# Reading nanobody substitutions against 3-hydroxyanthranilic acid dioxygenase

The starting design is a 118-residue nanobody modelled against 3-hydroxyanthranilic acid dioxygenase from Haploplasma, possibly a single domain of that enzyme. All structures and outcomes here are computed predictions, untested by experiment.

Target: MKLIETYEYNNEGYLKLFSYKEWRIAMLNYIDELDINNINHVEAHQETDEVFVLLEGKCQMILYCSERSEFEIVNLEKNKIYNIPSGVYHNHTLSNDAKVLIVEQENTDSLNSIRKYFTTEEKQKLYEIWRIKNEV

Starting nanobody: EVQLVESGGGLVQPGGSLRLSCAASDYLFNINVMGWYRQAPGKGREFVAAINNKGRTRYADSVKGRFTISRDNSKNTVYLQMNSLRAEDTAVYYCAADLPDSPHQDYWGQGTQVTVSS

Predicted structure:
Amino acid sequence: MKLIETYEYNNEGYLKLFSYKEWRIAMLNYIDELDINNINHVEAHQETDEVFVLLEGKCQMILYCSERSEFEIVNLEKNKIYNIPSGVYHNHTLSNDAKVLIVEQENTDSLNSIRKYFTTEEKQKLYEIWRIKNEV
Amino acid sequence: EVQLVESGGGLVQPGGSLRLSCAASDYLFNINVMGWYRQAPGKGREFVAAINNKGRTRYADSVKGRFTISRDNSKNTVYLQMNSLRAEDTAVYYCAADLPDSPHQDYWGQGTQVTVSS
């Protein structure tokens, strides 16, 4: 019997590493869908908060307020814990070297999550906010 | 390599019916959620219906009572029975799937056109 379990993930995209009772730990690495030019939707989880911790590289959290039809971008910082409350529309764009730890409820999937896909106008709004955010 | 292949689209009159099918490749063992999205010209892609491997379903409000999603796990195939079709149902319908270990990454089919017109 091992007294400590070790998990590592170095390939692209999201992988669940393990779960316990109601929560799971996953790793999120870069994948082409997370390049800003390929972000085409936001998603809200109905049954979980989602915790993000930046381990390496860069991660920009994309938040969408459906009431105002407005985007917000938050640059994640290392050594901070970010919680996205249940029901909040979000996505993220990653640098090629990014590694992000995720904690969320074990049963989270596309059945209990709502996606809002962007119109052409919304894609343009997001890209303009992203470009301004990255121009300093 | 993950492949989803849709079929069953076509032209139908208002009030008519169509049945869409989406078969997953043999490499999609242990598929968690399968579902359907649609996209009309100039609009964003929108959710239609989804079903998990235990038969639990979810529908968009606009299709409840008219569309029925079902699934044959032995064939990794999802079906969408579309009844009482309306002009606003005209769109390209896309099949989507996710896996238990990667539930945030959707796999998509090429789409099948549904046109509801006199």
């Amino acid at each position: 019997m091992k007294l400590i379990e070790t998990y590592e993930y170095n390939n692209e995209g999201y992988l669940k590493l393990f779960s316990y009772k109601e929560w799971r730990i996953a790793m999120l690495n870069y994948i082409d869908e997370l390049d800003i030019n390929n972000i085409n939707h936001v998603e809200a989880h109905q049954e979980t908060d989602e915790v993000f911790v930046l381990l390496e590289g860069k991660c920009q959290m994309i938040l969408y307020c459906s009431e105002r039809s407005e985007f917000e971008i938050v640059n994640l910082e290392k050594n901070k814990i970010y919680n996205i409350p249940s029901g909040v529309y979000h996505n993220h764009t990653l640098s090629n070297d990014a590694k992000v730890l995720i904690v969320e409820q074990e049963n989270t999937d596309s059945l209990n999550s709502i996606r809002k896909y962007f119109t052409t106008e919304e894609k343009q709004k997001l890209y303009e906010i992203w470009r301004i955010k990255n121009e300093v | 390599e993950v492949q989803l292949v849709e079929s069953g689209g076509g032209l139908v009159q208002p009030g008519g019916s169509l049945r869409l099918s989406c078969a997953a490749s043999d490499y999609l063992f242990n598929i968690n959620v399968m579902g359907w999205y649609r996209q009309a010209p100039g609009k964003g892609r929108e959710f239609v219906a989804a079903i998990n491997n235990k038969g639990r379903t979810r529908y968009a409000d606009s299709v409840k009572g008219r569309f029925t999603i079902s699934r044959d796990n032995s064939k990794n195939t999802v079906y969408l029975q579309m009844n009482s079709l309306r002009a606003e149902d005209t769109a390209v319908y896309y099949c989507a799937a996710d896996l238990p270990d990667s539930p945030h990454q959707d796999y998509w089919g090429q789409g099948t056109q549904v046109t509801v017109s006199s």

Residues are numbered sequentially along each chain, not by an antibody scheme. The nanobody's CDR1 and CDR2, along with Asp98 of CDR3, meet a target loop carrying Asp109, Ser110 and Leu111. Further along, CDR3 reaches target strand residues Tyr14, Lys16, Glu104 and Arg115, while framework residues Tyr37, Arg45 and Trp108 rest against the target's Tyr117.

Each mutant is built from the best design so far and compared with it. Substitutions are always in the nanobody.

## Ala50 to Asp, Asn52 to Arg and Ser102 to Leu

What happens when two CDR2 substitutions accompany one in CDR3?

Result: The mutant ranks far worse and is dropped. Originally, Ala50 grazes the target's Leu111, Asn52 lies against it, and Ser102 hydrogen-bonds to the backbone of target Tyr14. The model cannot place the mutant reliably, so its contacts are unknown and no single substitution can be blamed.

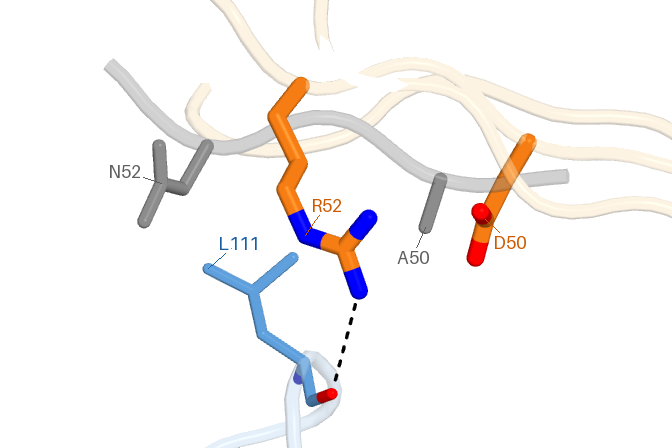
Asn52 to Arg and Ala50 to Asp near Leu111, with old side chains in gray, new ones in orange and target residues in blue. Each close-up shows one of several predicted models, with close polar atoms joined by dashes; the text follows the consensus of the predictions, so the two can differ.

## Asn32 to His

How does a ring fare at this CDR1 position?

Result: The model finds this mutant less likely to bind. Histidine keeps asparagine's hydrogen bond to the target's Asp109 and adds packing there, but Ser102 loses its bond to the target's Tyr14 backbone. The bulkier ring may disturb how CDR3 sits. Asn32 stays.

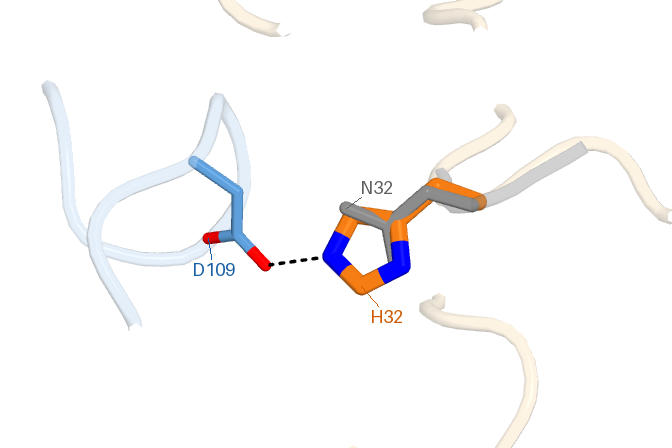
Asn32 to His beside target Asp109.

## Arg56 to Ser, Asp98 to Glu and Ser102 to Arg

What comes of removing a CDR2 arginine, lengthening a CDR3 acid and adding a CDR3 arginine?

Result: The mutant ranks better, and all three substitutions carry forward. Ser56 gives up arginine's salt bridge to the target's Glu47 and most of its contact with Leu111. Glu98 preserves the hydrogen bonds to target Ser110 and adds packing on Asp109. Arg102 keeps the bond to the target's Tyr14 backbone while also bonding to Tyr9 and lying against Leu15.

Nearby, the nanobody's Asp101 and Gln105 gain contacts along target residues 13 to 15, although Pro103 leaves Asp109 and His104 loses its bond to Arg115. Broader CDR3 contact may explain the gain, but the credit cannot be divided.

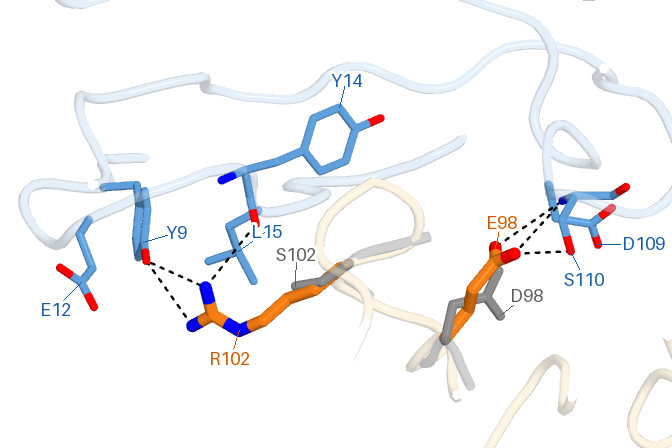
Ser102 to Arg and Asp98 to Glu, with target Tyr9, Tyr14, Leu15, Asp109 and Ser110.

## Asp101 to Phe

What does an aromatic side chain do in place of this CDR3 acid?

Result: It ranks worse, so Asp101 remains. Both residues touch the target's Leu15, but only aspartate makes a backbone-to-backbone hydrogen bond with Lys16. Arg102 also loses contact with target Leu15, and Gln105 its bond to Tyr14, suggesting that the loop fits the strand less closely.

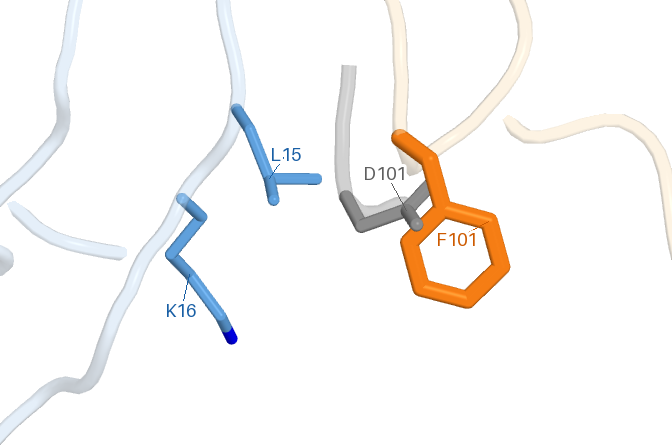
Asp101 to Phe near target Leu15 and Lys16.

## Asp101 to Val

How does a small, branched hydrophobic residue compare?

Result: By the model, this mutant is far less likely to bind, and it is discarded. The nanobody shifts, and Val101 only brushes the target's Tyr14, abandoning Leu15 and Lys16. Asn32 loses its hydrogen bond to target Asp109, and Arg102 those to Tyr9 and Tyr14. A new salt bridge from Glu98 to target Arg115 and a bond from Asp106 to Tyr117 apparently cannot compensate.

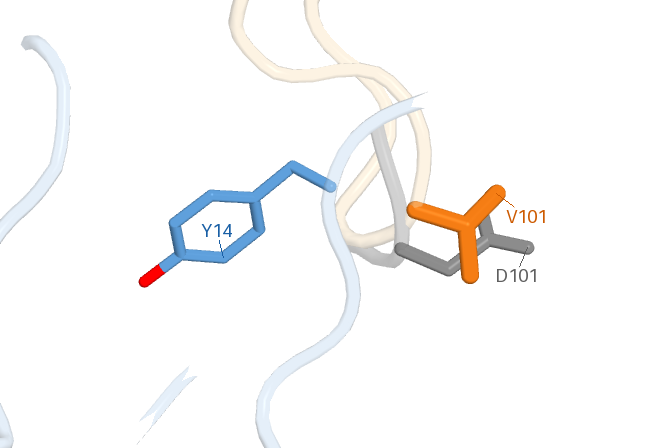
Asp101 to Val near target Tyr14, with the old nanobody laid onto the new pose.

## Asn52 to Arg

What does this CDR2 substitution do when made alone?

Result: The mutant ranks better and becomes the best design so far. Arginine retains asparagine's packing on the target's Leu111 and adds a salt bridge to Asp109. Its long hydrocarbon stem and positive tip seem well matched to a leucine beside an acid. Ala50 also settles against Leu111, though Arg58 loses its bond to that residue's backbone. The same substitution appeared in the first mutant, which shows how a combination can hide a useful change.

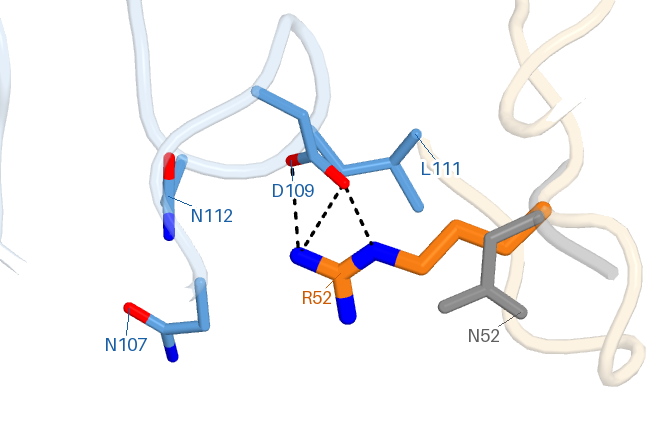
Asn52 to Arg, with target Asn107, Asp109, Leu111 and Asn112.

## Thr57 to Ile

What follows from replacing a CDR2 hydroxyl with hydrocarbon?

Result: The ranking is essentially unchanged, and Thr57 is kept. Either side chain merely skims the target's Leu111, so the added hydrophobic surface probably has little to work with.

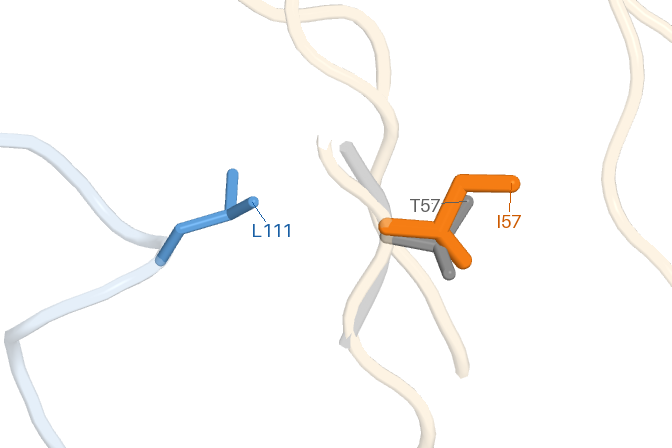
Thr57 to Ile near target Leu111.

## Pro103 to Trp

How does the largest side chain fare in the middle of CDR3?

Result: The prediction is that binding becomes less likely, and Pro103 stays. Proline sits against the target's Tyr14 and Arg24; tryptophan touches these as well as His45, Thr108 and Asp109. The added contact does not explain the decline. Proline's rigid ring may help hold the loop in shape.

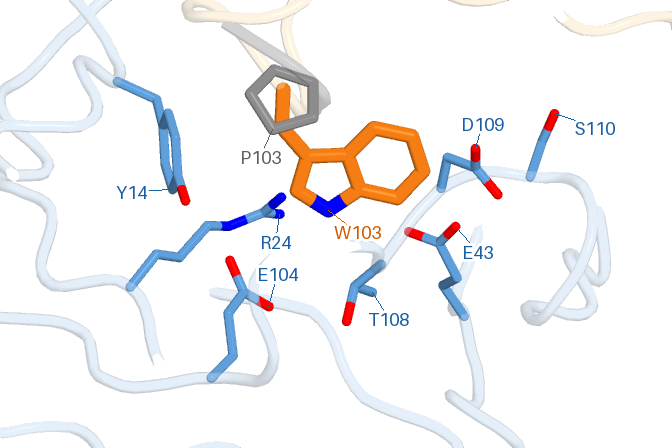
Pro103 to Trp among target residues including Tyr14, Arg24, Thr108 and Asp109.

## Val33 to Phe

What is the effect of enlarging this hydrophobic CDR1 residue?

Result: The mutant ranks far worse and is set aside. Valine nestles against the target's Asp109 and Leu111, whereas phenylalanine meets Ser110 and Leu111. Arg58 also trades its bond to the target's Ser110 backbone for one to Leu111. The ring plausibly crowds a space better suited to valine.

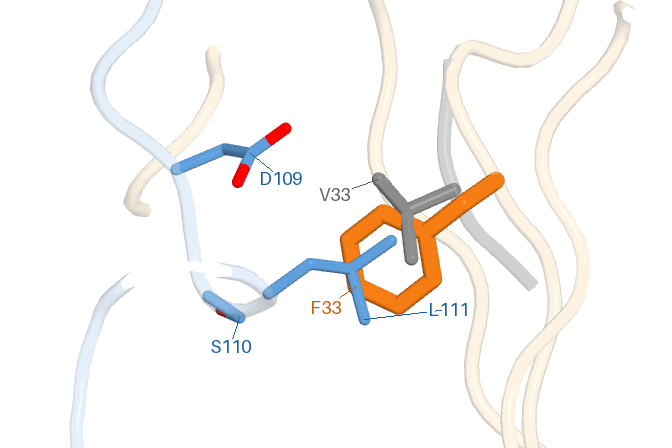
Val33 to Phe beside target Asp109, Ser110 and Leu111.

## Ala50 to Ser, Glu98 to Leu and Pro103 to Val

How do a new CDR2 hydroxyl and two aliphatic CDR3 replacements work together?

Result: The model rates the mutant far less likely to bind, and none is kept. Beforehand, Ala50 touches target Leu111, Glu98 hydrogen-bonds to Ser110, and Pro103 rests on Tyr14 and Arg24. No dependable pose emerges afterward. Leucine's side chain cannot form hydrogen bonds, which makes it a suspect, but its effect is not isolated.

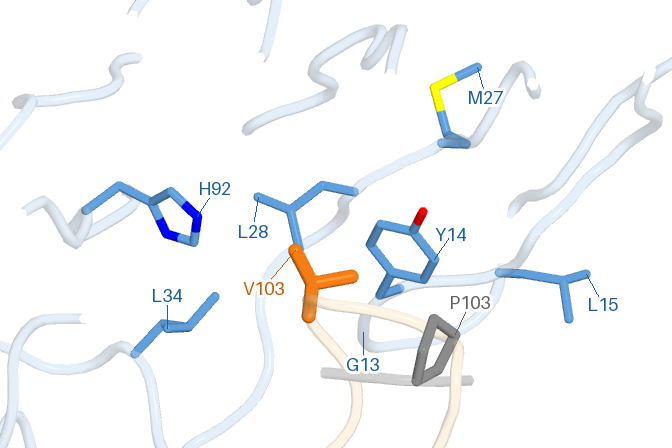
Pro103 to Val, with the mutant laid onto the earlier design's pose and target residues including Gly13, Tyr14 and Leu15 drawn.

## Arg58 to Tyr

What happens when tyrosine takes this CDR2 position?

Result: The two designs rank about the same, so Arg58 stays. Tyrosine still lies against the target's Leu111 but lacks arginine's hydrogen bonds to the Ser110 and Ser113 backbone. Elsewhere, Pro103 gains contact with target Asp109 as Val33 loses it, and Ala50 leaves Leu111. The broad ring may make up for the missing bonds through packing.

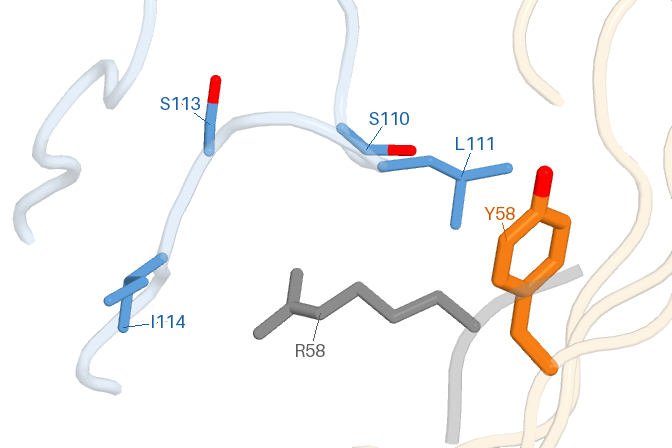
Arg58 to Tyr, with target Ser110, Leu111, Ser113 and Ile114.

## Arg52 to Met

How does a long, uncharged side chain perform here in CDR2?

Result: It ranks far worse, and Arg52 is retained. Methionine keeps the contact with the target's Leu111 but cannot form the salt bridge to Asp109, the likeliest cause of the decline. Val33 also leaves target Asp109, Ala50 leaves Leu111, and Arg58 loses its bond to Ser113.

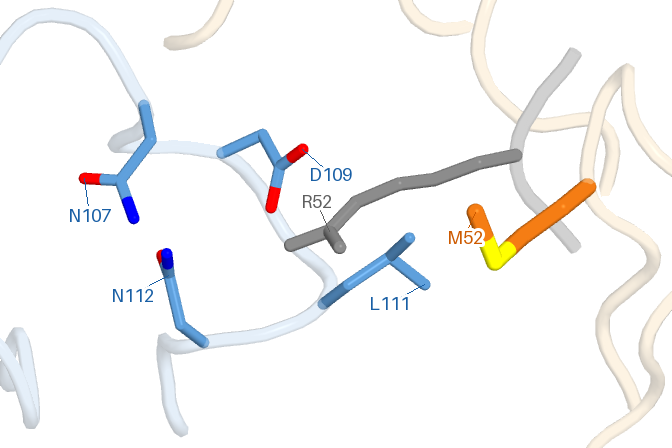
Arg52 to Met near target Asp109 and Leu111.

## Arg52 to Trp

And what about a large aromatic residue at the same position?

Result: This mutant is also far less likely to bind, by the model, and is dropped. Tryptophan covers the target's Leu111 without the Asp109 salt bridge. Val33 and Ala50 lose the same contacts, and Arg58's bond moves from target Ser110 to Leu111. Asparagine, methionine and tryptophan all touch Leu111, yet all trail arginine, which points to its charge.

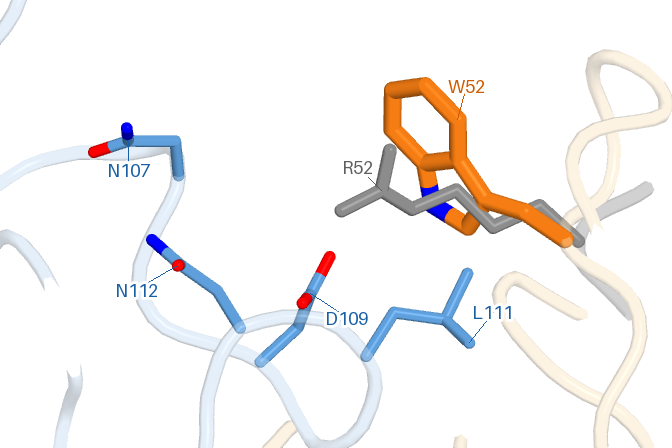
Arg52 to Trp near target Asp109 and Leu111.

## Arg58 to Ser

What does a short polar residue do at position 58?

Result: The mutant ranks worse, leaving Arg58 in place. Serine still touches the target's Leu111 but loses the bonds to the Ser110 and Ser113 backbone. Tyrosine loses those too at no evident cost, so the difference may be size: serine offers little surface in exchange.

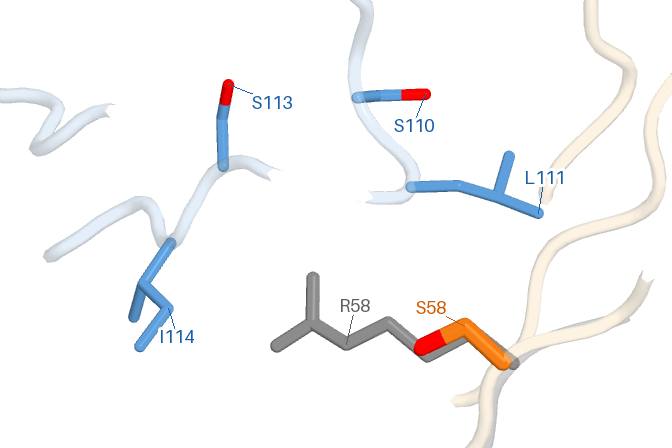
Arg58 to Ser, with target Ser110, Leu111, Ser113 and Ile114.

## Val33 to Leu, Ser56 to Asp and Pro103 to Lys

What is the outcome of one substitution in each CDR?

Result: Binding is modelled as less likely, and the trio is rejected. Leu33 adds target Ser110 to valine's contacts, while Asp56, like serine, hardly reaches Leu111. Lys103 keeps proline's contact with target Tyr14 and forms salt bridges to Glu50 and Glu104, but brings its positive charge close to Arg24.

Glu98 and Asp101 gain salt bridges to target Arg115 and Lys16, respectively, yet Arg102 and His104 lose contacts with Tyr14, and Ala50 with Leu111. Repulsion or a reshaped loop could outweigh the new charge pairs, though no one substitution can be singled out.

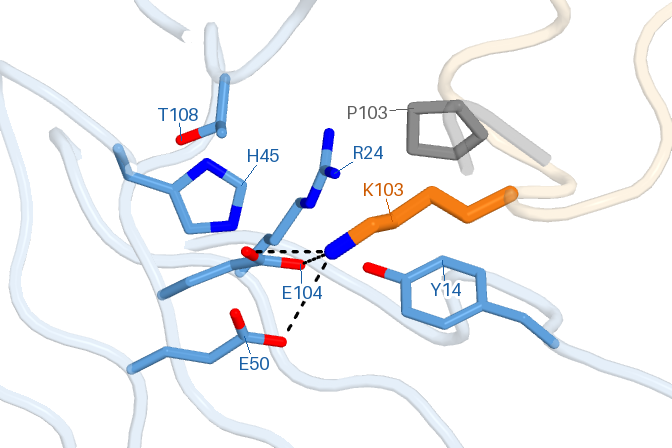
Pro103 to Lys among target residues including Tyr14, Arg24, Glu50 and Glu104.

## Asp106 to Leu

What happens when this acid late in CDR3 becomes hydrophobic?

Result: The mutant ranks better, and Leu106 carries forward. Aspartate's salt bridge to the target's Arg115 gives way to packing against the same residue. His104 gains a hydrogen bond to target Arg24 and a backbone bond to Arg115, while Arg58 regains its bond to Leu111. Salt bridges compete with water, so nonpolar contact with arginine's stem, together with better-seated neighbors, may be worth more here.

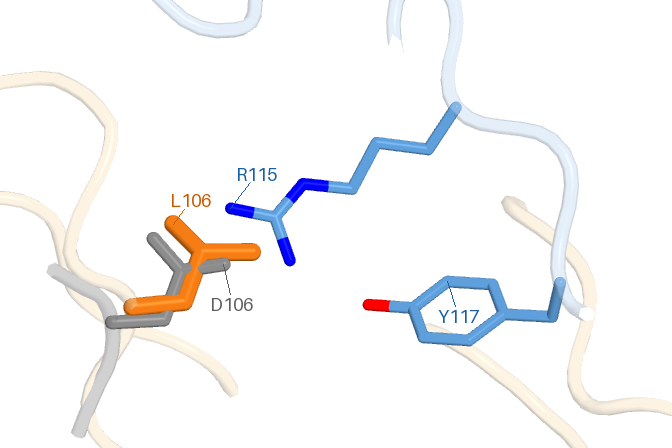
Asp106 to Leu beside target Arg115 and Tyr117.

## Asp101 to Arg

How does reversing the charge at this CDR3 position turn out?

Result: It ranks worse, so Asp101 stays. Arginine preserves both the packing on the target's Leu15 and the backbone bond to Lys16, so the contacts do not account for the result. Since phenylalanine, valine and arginine all fall short, aspartate may suit the loop's shape or the nearby positive charge of Lys16.

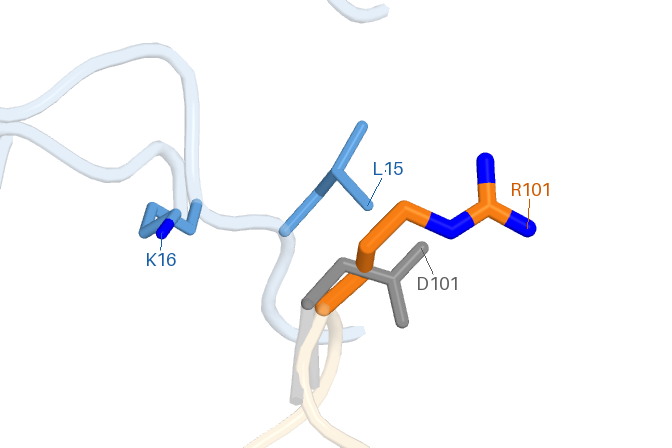
Asp101 to Arg near target Leu15 and Lys16.

## The best design overall

The best design carries Asn52 to Arg, Arg56 to Ser, Asp98 to Glu, Ser102 to Arg and Asp106 to Leu. It ranks far better than the start, and the model is confident in its interface.

Final nanobody: EVQLVESGGGLVQPGGSLRLSCAASDYLFNINVMGWYRQAPGKGREFVAAIRNKGSTRYADSVKGRFTISRDNSKNTVYLQMNSLRAEDTAVYYCAAELPDRPHQLYWGQGTQVTVSS

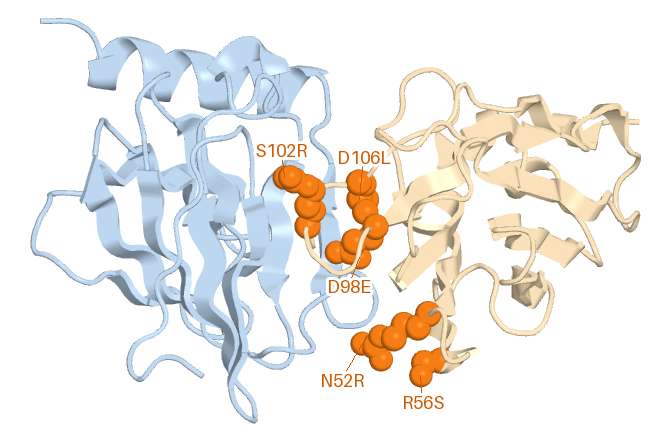
The whole final complex, with the target in pale blue, the nanobody in pale orange and side chains that differ from the start as orange spheres.

## What this target wants from a binder

At the target's loop from Asp109 to Leu111, the predictions favor arginine at nanobody position 52, pairing with the acid while lying against the leucine. Compact Asn32 and Val33 suit the same loop, and position 58 appears to need a large side chain, either arginine or tyrosine. Glu98 hydrogen-bonds to target Ser110, although its benefit is seen only together with Ser56 and Arg102.

Along the target's strand from Tyr14 to Lys16, the predictions favor Asp101 and Pro103, accompanied by hydrogen bonds from Arg102 and Gln105. The nanobody's His104 links target Arg24, Glu104 and Arg115, and leucine is preferred to aspartate at position 106. Framework residues Tyr37, Arg45 and Trp108 cover target Tyr117, but no alternatives are tried there.

The predictions argue against bulky rings at nanobody positions 32, 33 and 103, an uncharged residue at 52, a small one at 58, and replacing Asp101. Extra contacts or salt bridges alone do not ensure a design that is predicted to bind better.